The target is a cyclophilin-like domain-containing protein from Microbacteriaceae.

Target sequence: MTSRHTAIDIELPGMHLTGSVDHTPIASSLLALLPLTLQFTDFGAQEKIGRLPAALRISGAPRSSNAPAATIAYYQPAQSLVLYYEDVGTFPGIMPVGWLDEVTGLREITSDFTATIRRAT

Starting minibinder: QRTFREQANFLDRVLQESPWADRFRAAAGGRPIELSEDDARRLLARLEERGVDLDEVFYAPEDGEKFAEVAEEFLRQ

Backbone model:
């Protein structure tokens, strides 16, 4: 059985990223918030974090998950959307919702940035 | 399964971004919360001594409060 997903665009200064968001309950609640404009900050040279305006639905989501590079996840303890560009291991509070097609550009950004996330048309 | 580096990064994230972050900032007294390698080792050891299960800190209220108390004590140093 193949899971359905929705293509997304992430627009930021000088860069356009693409990815996909699942249709699990948590991922669908993210899709319901789009389009979003978020300010992202770097954490640990491994991830970009943007605070979400609302909590996502977490019923049925795994309590702990691995987040390899390119994972898009909800970090429940801080109500944030996370774009991982390095592997971070398996920890509580990480709830994957989708993936980026590639992460090379993210790895090279050294400052905070504002990005708009929207469903691709 | 988890490396020391992964655990240190997780602790650093929780100290800065979590339901207890305001408590941790208060315990740090205005100092930046930065977790050196030695700090991470000491904090992990204290958490182990208190029996805190890192996998439960966001899900079991007892483990969460133990974590927060240990971290606050650590940051007041």
């Amino acid at each position: 059985m193949t899971s359905r997903h929705t293509a997304i665009d992430i627009e930021l200064p000088g860069m356009h990223l693409t990815g996909s968001v699942d249709h699990t309950p948590i991922a669908s609640s993210l899709l319901a918030l789009l389009p979003l404009t978020l300010q992202f900050t770097d954490f640990g040279a491994q991830e970009k974090i943007g605070r979400l305006p609302a909590a996502l639905r977490i019923s049925g989501a795994p309590r702990s998950s691995n987040a390899p590079a390119a994972t898009i996840a909800y970090y429940q303890p801080a109500q944030s959307l996370v774009l991982y560009y390095e592997d971070v291991g398996t920890f509580p509070g990480i709830m994957p919702v989708g993936w980026l097609d590639e992460v090379t550009g993210l790895r090279e950004i050294t400052s905070d940035f504002t990005a708009t996330i929207r469903r691709a048309t | 399964q988890r490396t020391f580096r992964e655990q240190a990064n997780f602790l650093d994230r929780v100290l800065q971004e979590s339901p207890w972050a305001d408590r941790f900032r208060a315990a740090a007294g205005g100092r930046p919360i930065e977790l050196s390698e030695d700090d991470a080792r000491r904090l992990l050891a204290r958490l182990e001594e208190r029996g805190v299960d890192l996998d439960e800190v966001f899900y079991a209220p007892e483990d969460g409060e133990k974590f927060a108390e240990v971290a606050e004590e650590f940051l007041r140093q």

All structures and binding outcomes here were computed predictions, and none was measured experimentally.

## Mutant 1

Asp12→Arg + Glu17→Leu ranked better than the starting design and became the incumbent. Binder loop position 17 traded a salt bridge with target Arg51 for packing against Phe43 and Ile49 and a backbone hydrogen bond to Tyr75. On the binder's first helix, position 12 loosened its contact with target Phe43, while Gln16 gained one. Covering this hydrophobic patch may have outweighed the lost salt bridge, though neither mutation was tested alone.

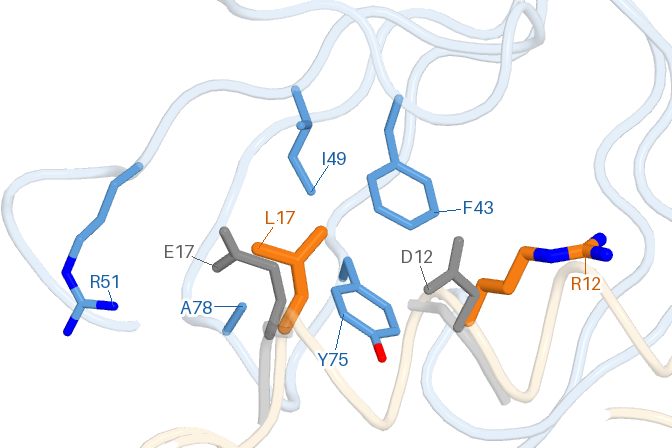
Glu17→Leu + Asp12→Arg, with old side chains gray, new ones orange, and target residues, including Phe43, Ile49, Arg51 and Tyr75, blue. Dashes in these pictures mark polar contacts in a single prediction; the description keeps to bonds found in a majority of the models.

## Mutant 2

Glu6→Pro + Tyr59→Phe was expected to be a weaker binder than the incumbent. Helical position 6 kept target Phe91 but lost Val88 and Gly89, and binder Arg2 lost its contacts too. Without a hydroxyl, loop residue 59 no longer hydrogen-bonded to the target backbone at Arg63 and Gly93. Proline, which lacks a backbone NH, may have disturbed the helix.

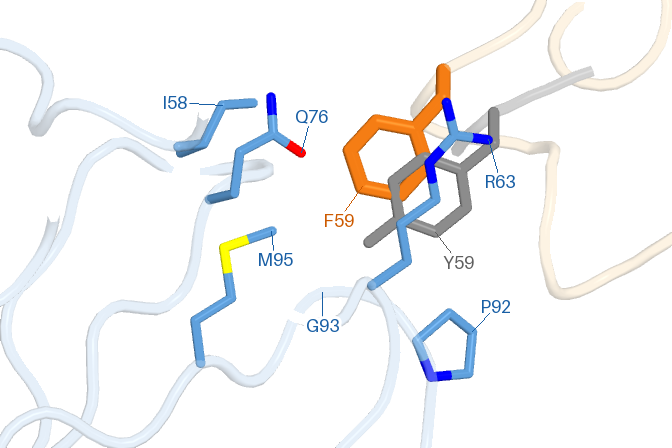
Tyr59→Phe beside target Arg63, Pro92, Gly93 and Met95.

## Mutant 3

Arg12→Tyr + Glu56→Met ranked far worse. The tyrosine lay against target Phe43, which the arginine had only grazed, but methionine at loop position 56 could not keep the salt bridge to target Arg63. The added packing perhaps failed to repay the loss of that charge pair.

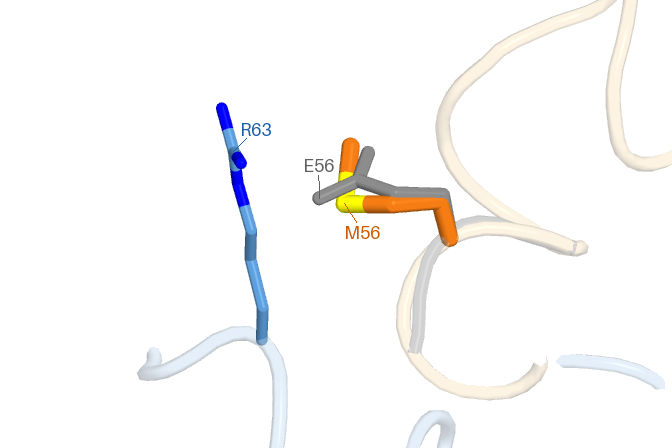
Glu56→Met beside target Arg63.

## Mutant 4

Leu54→Glu + Tyr59→Phe was expected to be a stronger binder, and both mutations were kept. Binder Phe59 stayed against target Arg63 without the tyrosine's hydrogen bonds, so these were apparently dispensable. Loop position 54 only brushed target Pro92 before and after, leaving the gain unexplained by contacts. Since mutant 2 shared Tyr59→Phe, the accompanying mutations made the difference between the two.

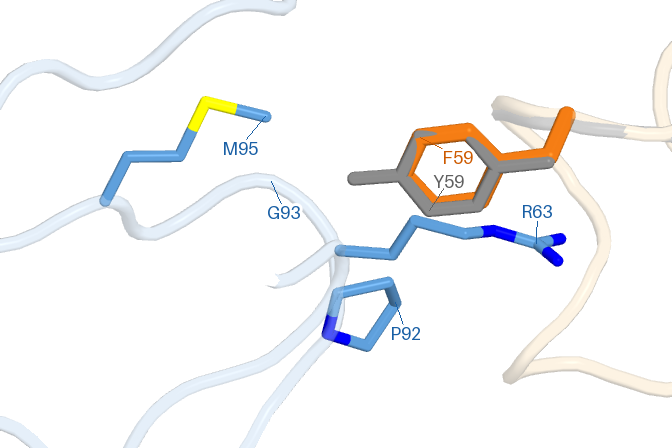
Tyr59→Phe with target Arg63, Pro92, Gly93 and Met95.

## Mutant 5

With Arg2→Glu + Phe58→Ala, the design ranked far worse and could not be placed reliably on the target. Binder Arg2 had hydrogen-bonded to the backbone of target Thr90 and rested on Phe91, while binder Phe58 had covered target Pro77 and Pro92. Reversing a charge and removing a ring plausibly weakened both loop footholds.

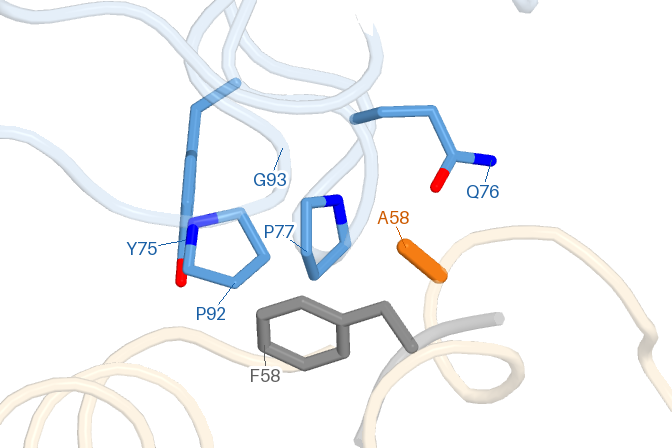
Phe58→Ala near target Pro77 and Pro92.

## Mutant 6

Asn9→Tyr + Phe58→Ile was expected to be a much weaker binder. Helical position 9 exchanged its hydrogen bond to target Gln46 for one to Glu47, and packed against Phe43, Gln46, Val88 and Phe91. Binder Ile58 still reached both target prolines. These contacts did not explain the drop, although a branched side chain may fit prolines less well than a flat ring.

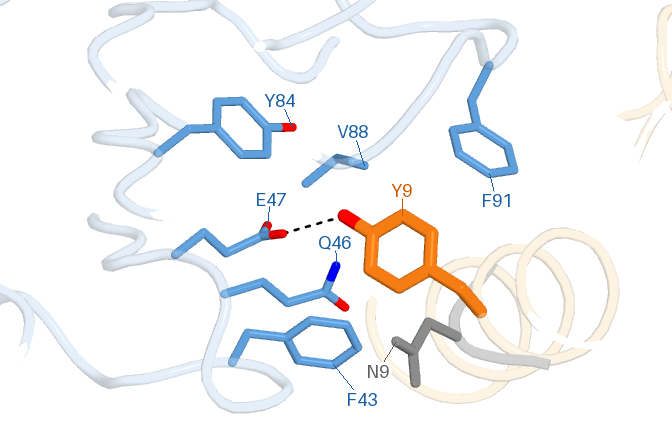
Asn9→Tyr among target Phe43, Gln46, Glu47, Val88 and Phe91.

## Mutant 7

Leu17→Trp + Phe58→Ile ranked far worse. The tryptophan kept target Phe43 and Ile49 and extended to Thr41 and Ala78, but binder Gln16 lost its contact with target Phe43. Binder Ile58 again met both prolines. Its presence in mutant 6 made it a suspect, though tryptophan's bulk could also have contributed.

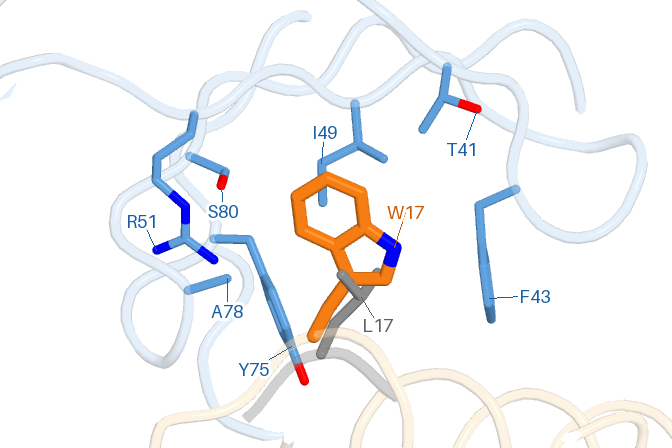
Leu17→Trp among target Thr41, Phe43, Ile49 and Ala78.

## Mutant 8

A much weaker binder was expected from Asn9→Arg + Glu56→Asp. The arginine only skimmed target Gln46, losing the asparagine's hydrogen bond, whereas the aspartate preserved the salt bridge to target Arg63. This pointed toward binder position 9, without excluding a cost from the shorter acid.

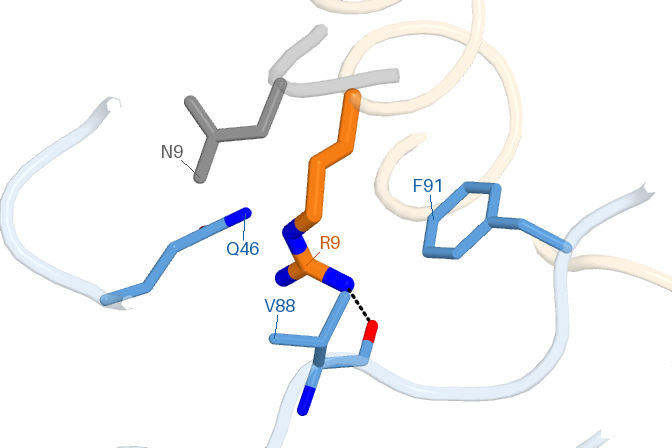
Asn9→Arg near target Gln46, Val88 and Phe91.

## Mutant 9

Val14→Ile + Leu17→Ile ranked worse. Helical position 14 lost its faint contact with target Tyr75. Binder Ile17 still covered target Phe43 and Ile49 but lacked the backbone hydrogen bond to Tyr75. Both mutations preserved hydrophobicity, suggesting that shape also mattered.

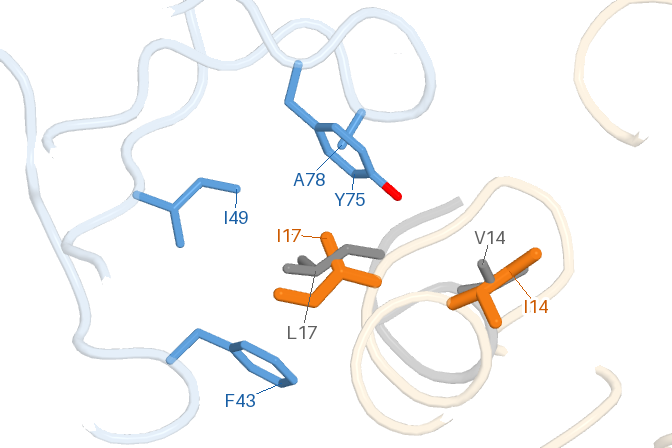
Leu17→Ile + Val14→Ile beside target Phe43, Ile49 and Tyr75.

## Mutant 10

Leu17→Ala + Pro19→Ala was expected to be a far weaker binder. Binder Ala17 fell short of target Phe43 and Ile49, and binder Gln16 also left the patch. Loop position 19 replaced packing on target Pro77 with a hydrogen bond between backbones. Lost hydrophobic cover and a more flexible loop were both plausible costs.

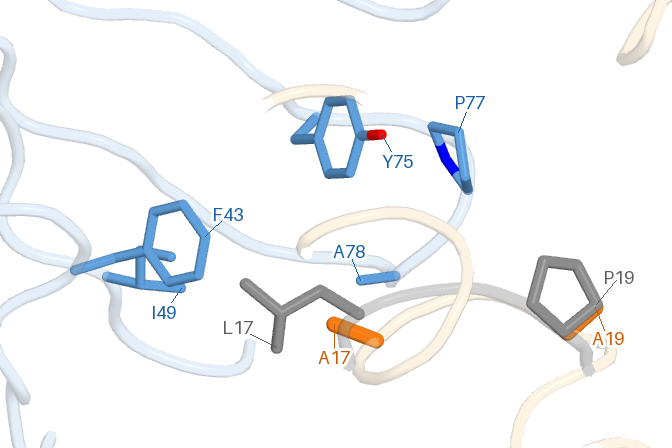
Leu17→Ala + Pro19→Ala near target Phe43, Ile49 and Pro77.

## Mutant 11

Phe10→Leu + Leu17→Lys ranked far worse, with no trustworthy model of the complex. The binder's helical Phe10 had sat against target Phe91 and Pro92, and its Leu17 against target Phe43 and Ile49. Removing a ring from one nonpolar patch and bringing a charge to the other probably made a poor match.

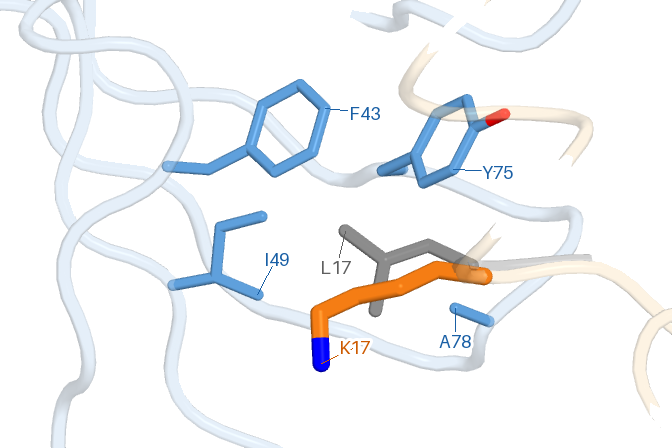
Leu17→Lys near target Phe43, Ile49 and Tyr75.

## Mutant 12

For Arg12→Leu + Asp55→Val, the prediction was a much weaker binder whose position remained uncertain. The original residues had only light contact with target Phe43 and Pro92, respectively, so the interface offered little explanation. Both mutations replaced charges with hydrophobic groups, which may have suited these peripheral sites poorly.

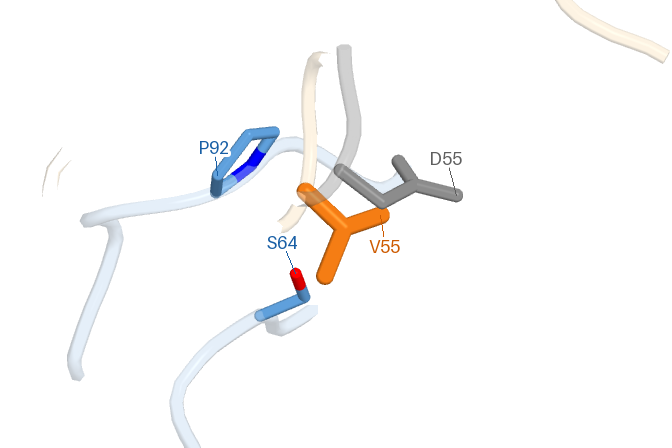
Asp55→Val near target Ser64 and Pro92.

## Mutant 13

Phe10→Ile + Arg13→Leu ranked far worse and yielded no dependable binding arrangement. The binder's helical Arg13 had lain against target Phe43 and Tyr75 and formed a salt bridge with Glu47. Leucine could offer that acid no polar partner, and binder position 10 again lost its ring. Either change could have been responsible.

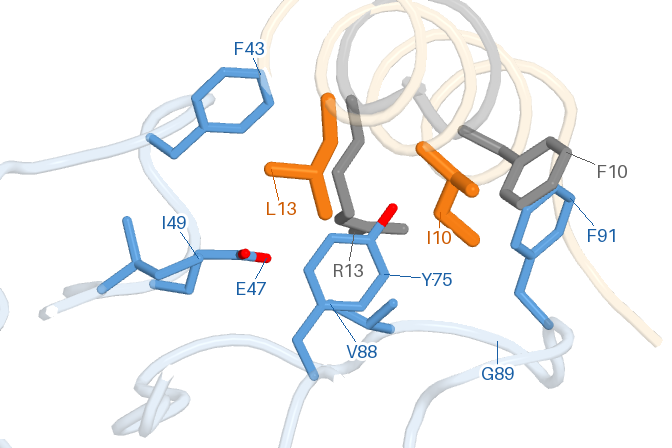
Arg13→Leu + Phe10→Ile among target Phe43, Glu47, Tyr75 and Phe91.

## Mutant 14

Arg13→His + Ala60→Glu ranked better and became the incumbent. The histidine kept target Phe43 and Tyr75, added Phe91, and hydrogen-bonded to Glu47 in place of the salt bridge. Binder Glu6 and Asn9 gained hydrogen bonds to the target backbone at Thr90 and Val88, while binder Arg2 and Leu17 lost theirs. A compact polar ring seemed well suited to an acid among aromatics. Binder loop position 60 made no lasting contact before or after, but an indirect contribution remained possible.

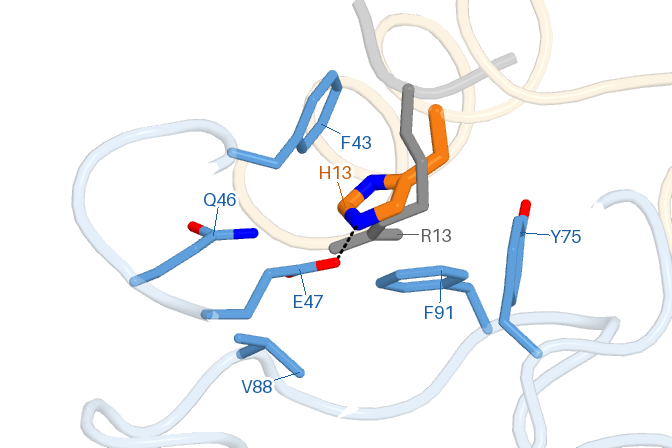
Arg13→His among target Phe43, Glu47, Tyr75 and Phe91.

## Mutant 15

Phe10→Leu + Phe58→Trp was expected to be a far weaker binder than the new incumbent. The leucine retained target Phe91 and Pro92. The tryptophan retained target Pro77 and Pro92, lost Gly93, and hydrogen-bonded to the Pro92 backbone. Such similar contacts left the large drop unexplained, though phenylalanine may have fitted more closely at either site.

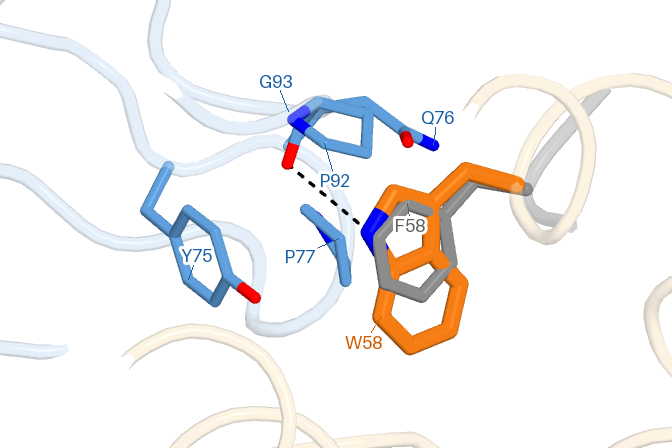
Phe58→Trp beside target Pro77, Pro92 and Gly93.

## Mutant 16

Asn9→Ile + Phe59→Tyr ranked worse. The isoleucine touched target Gln46, Val88 and Phe91 but could not make the asparagine's hydrogen bonds, and binder Glu6 lost its bond to target Thr90. The tyrosine regained a bond to the backbone of target Arg63 but left Met95. Weakened polar anchoring of the helix was one possible cause.

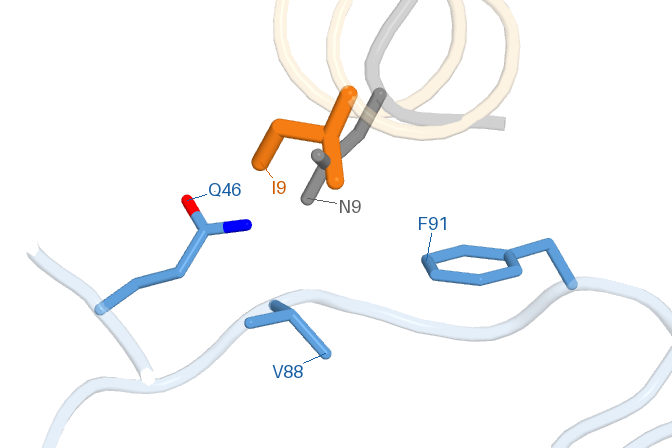
Asn9→Ile beside target Gln46, Val88 and Phe91.

## Mutant 17

Arg2→Gly + Phe58→Asp gave a design expected to be a weaker binder. Neither new residue held a steady target contact. Binder Phe59 moved from target Arg63 and Met95 onto the vacated Pro77 and Pro92, and the backbone of binder Val57 hydrogen-bonded to target Arg63. The substitute ring may explain why this loss was milder than for other mutants at position 58.

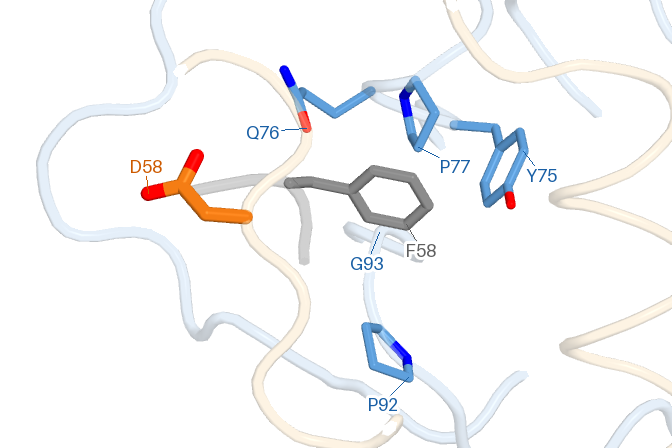
Phe58→Asp near target Pro77, Pro92 and Gly93.

## Mutant 18

Asp55→His + Phe59→Ile ranked worse. Binder position 55 remained at the fringe of the interface, and the isoleucine kept target Arg63 but lost Met95. Reduced packing, or removal of a negative charge near that arginine, could have accounted for the decline.

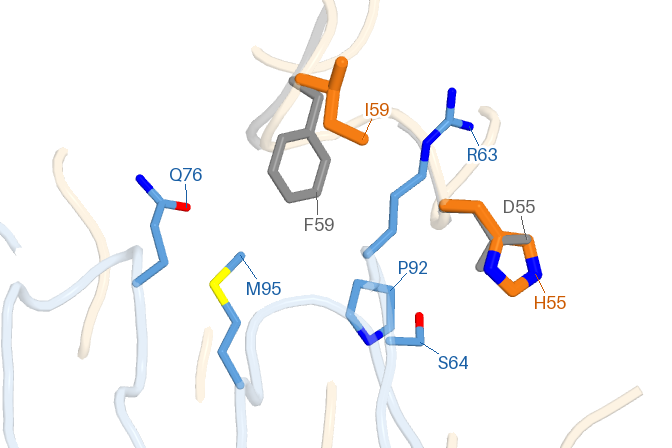
Phe59→Ile + Asp55→His near target Arg63, Ser64, Pro92 and Met95.

## What the predictions favored

The best design was mutant 14, which ranked far better than the start and carried Asp12→Arg + Arg13→His + Glu17→Leu + Leu54→Glu + Tyr59→Phe + Ala60→Glu.

Final sequence: QRTFREQANFLRHVLQLSPWADRFRAAAGGRPIELSEDDARRLLARLEERGVDEDEVFFEPEDGEKFAEVAEEFLRQ

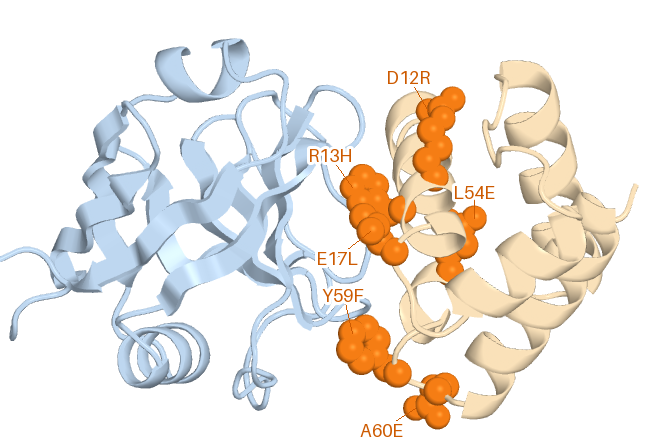
The final complex, with the target pale blue, the binder pale orange, and side chains that differ from the start as orange spheres.

Because mutations came in pairs, preferences at single positions remained inferences. Along the binder's first helix, the predictions favored a small hydrogen-bonding Asn9 for target Gln46 and Val88, an aromatic Phe10 for target Phe91 and Pro92, and a polar ring, His13, for target Glu47 and its aromatic neighbors.

In the binder's loops, they favored a medium-sized hydrophobic Leu17 against target Phe43 and Tyr75, an acidic Glu56 opposite target Arg63, and phenylalanines at 58 and 59, the first over target Pro77 and Pro92 and the second against Arg63 and Met95.

The changes to avoid were those seen in lower-ranked designs: proline in the first helix, replacement of binder Asn9, Phe10 or Phe58, and tiny, charged, β-branched or very bulky residues at position 17. Added contacts alone did not ensure stronger predicted binding.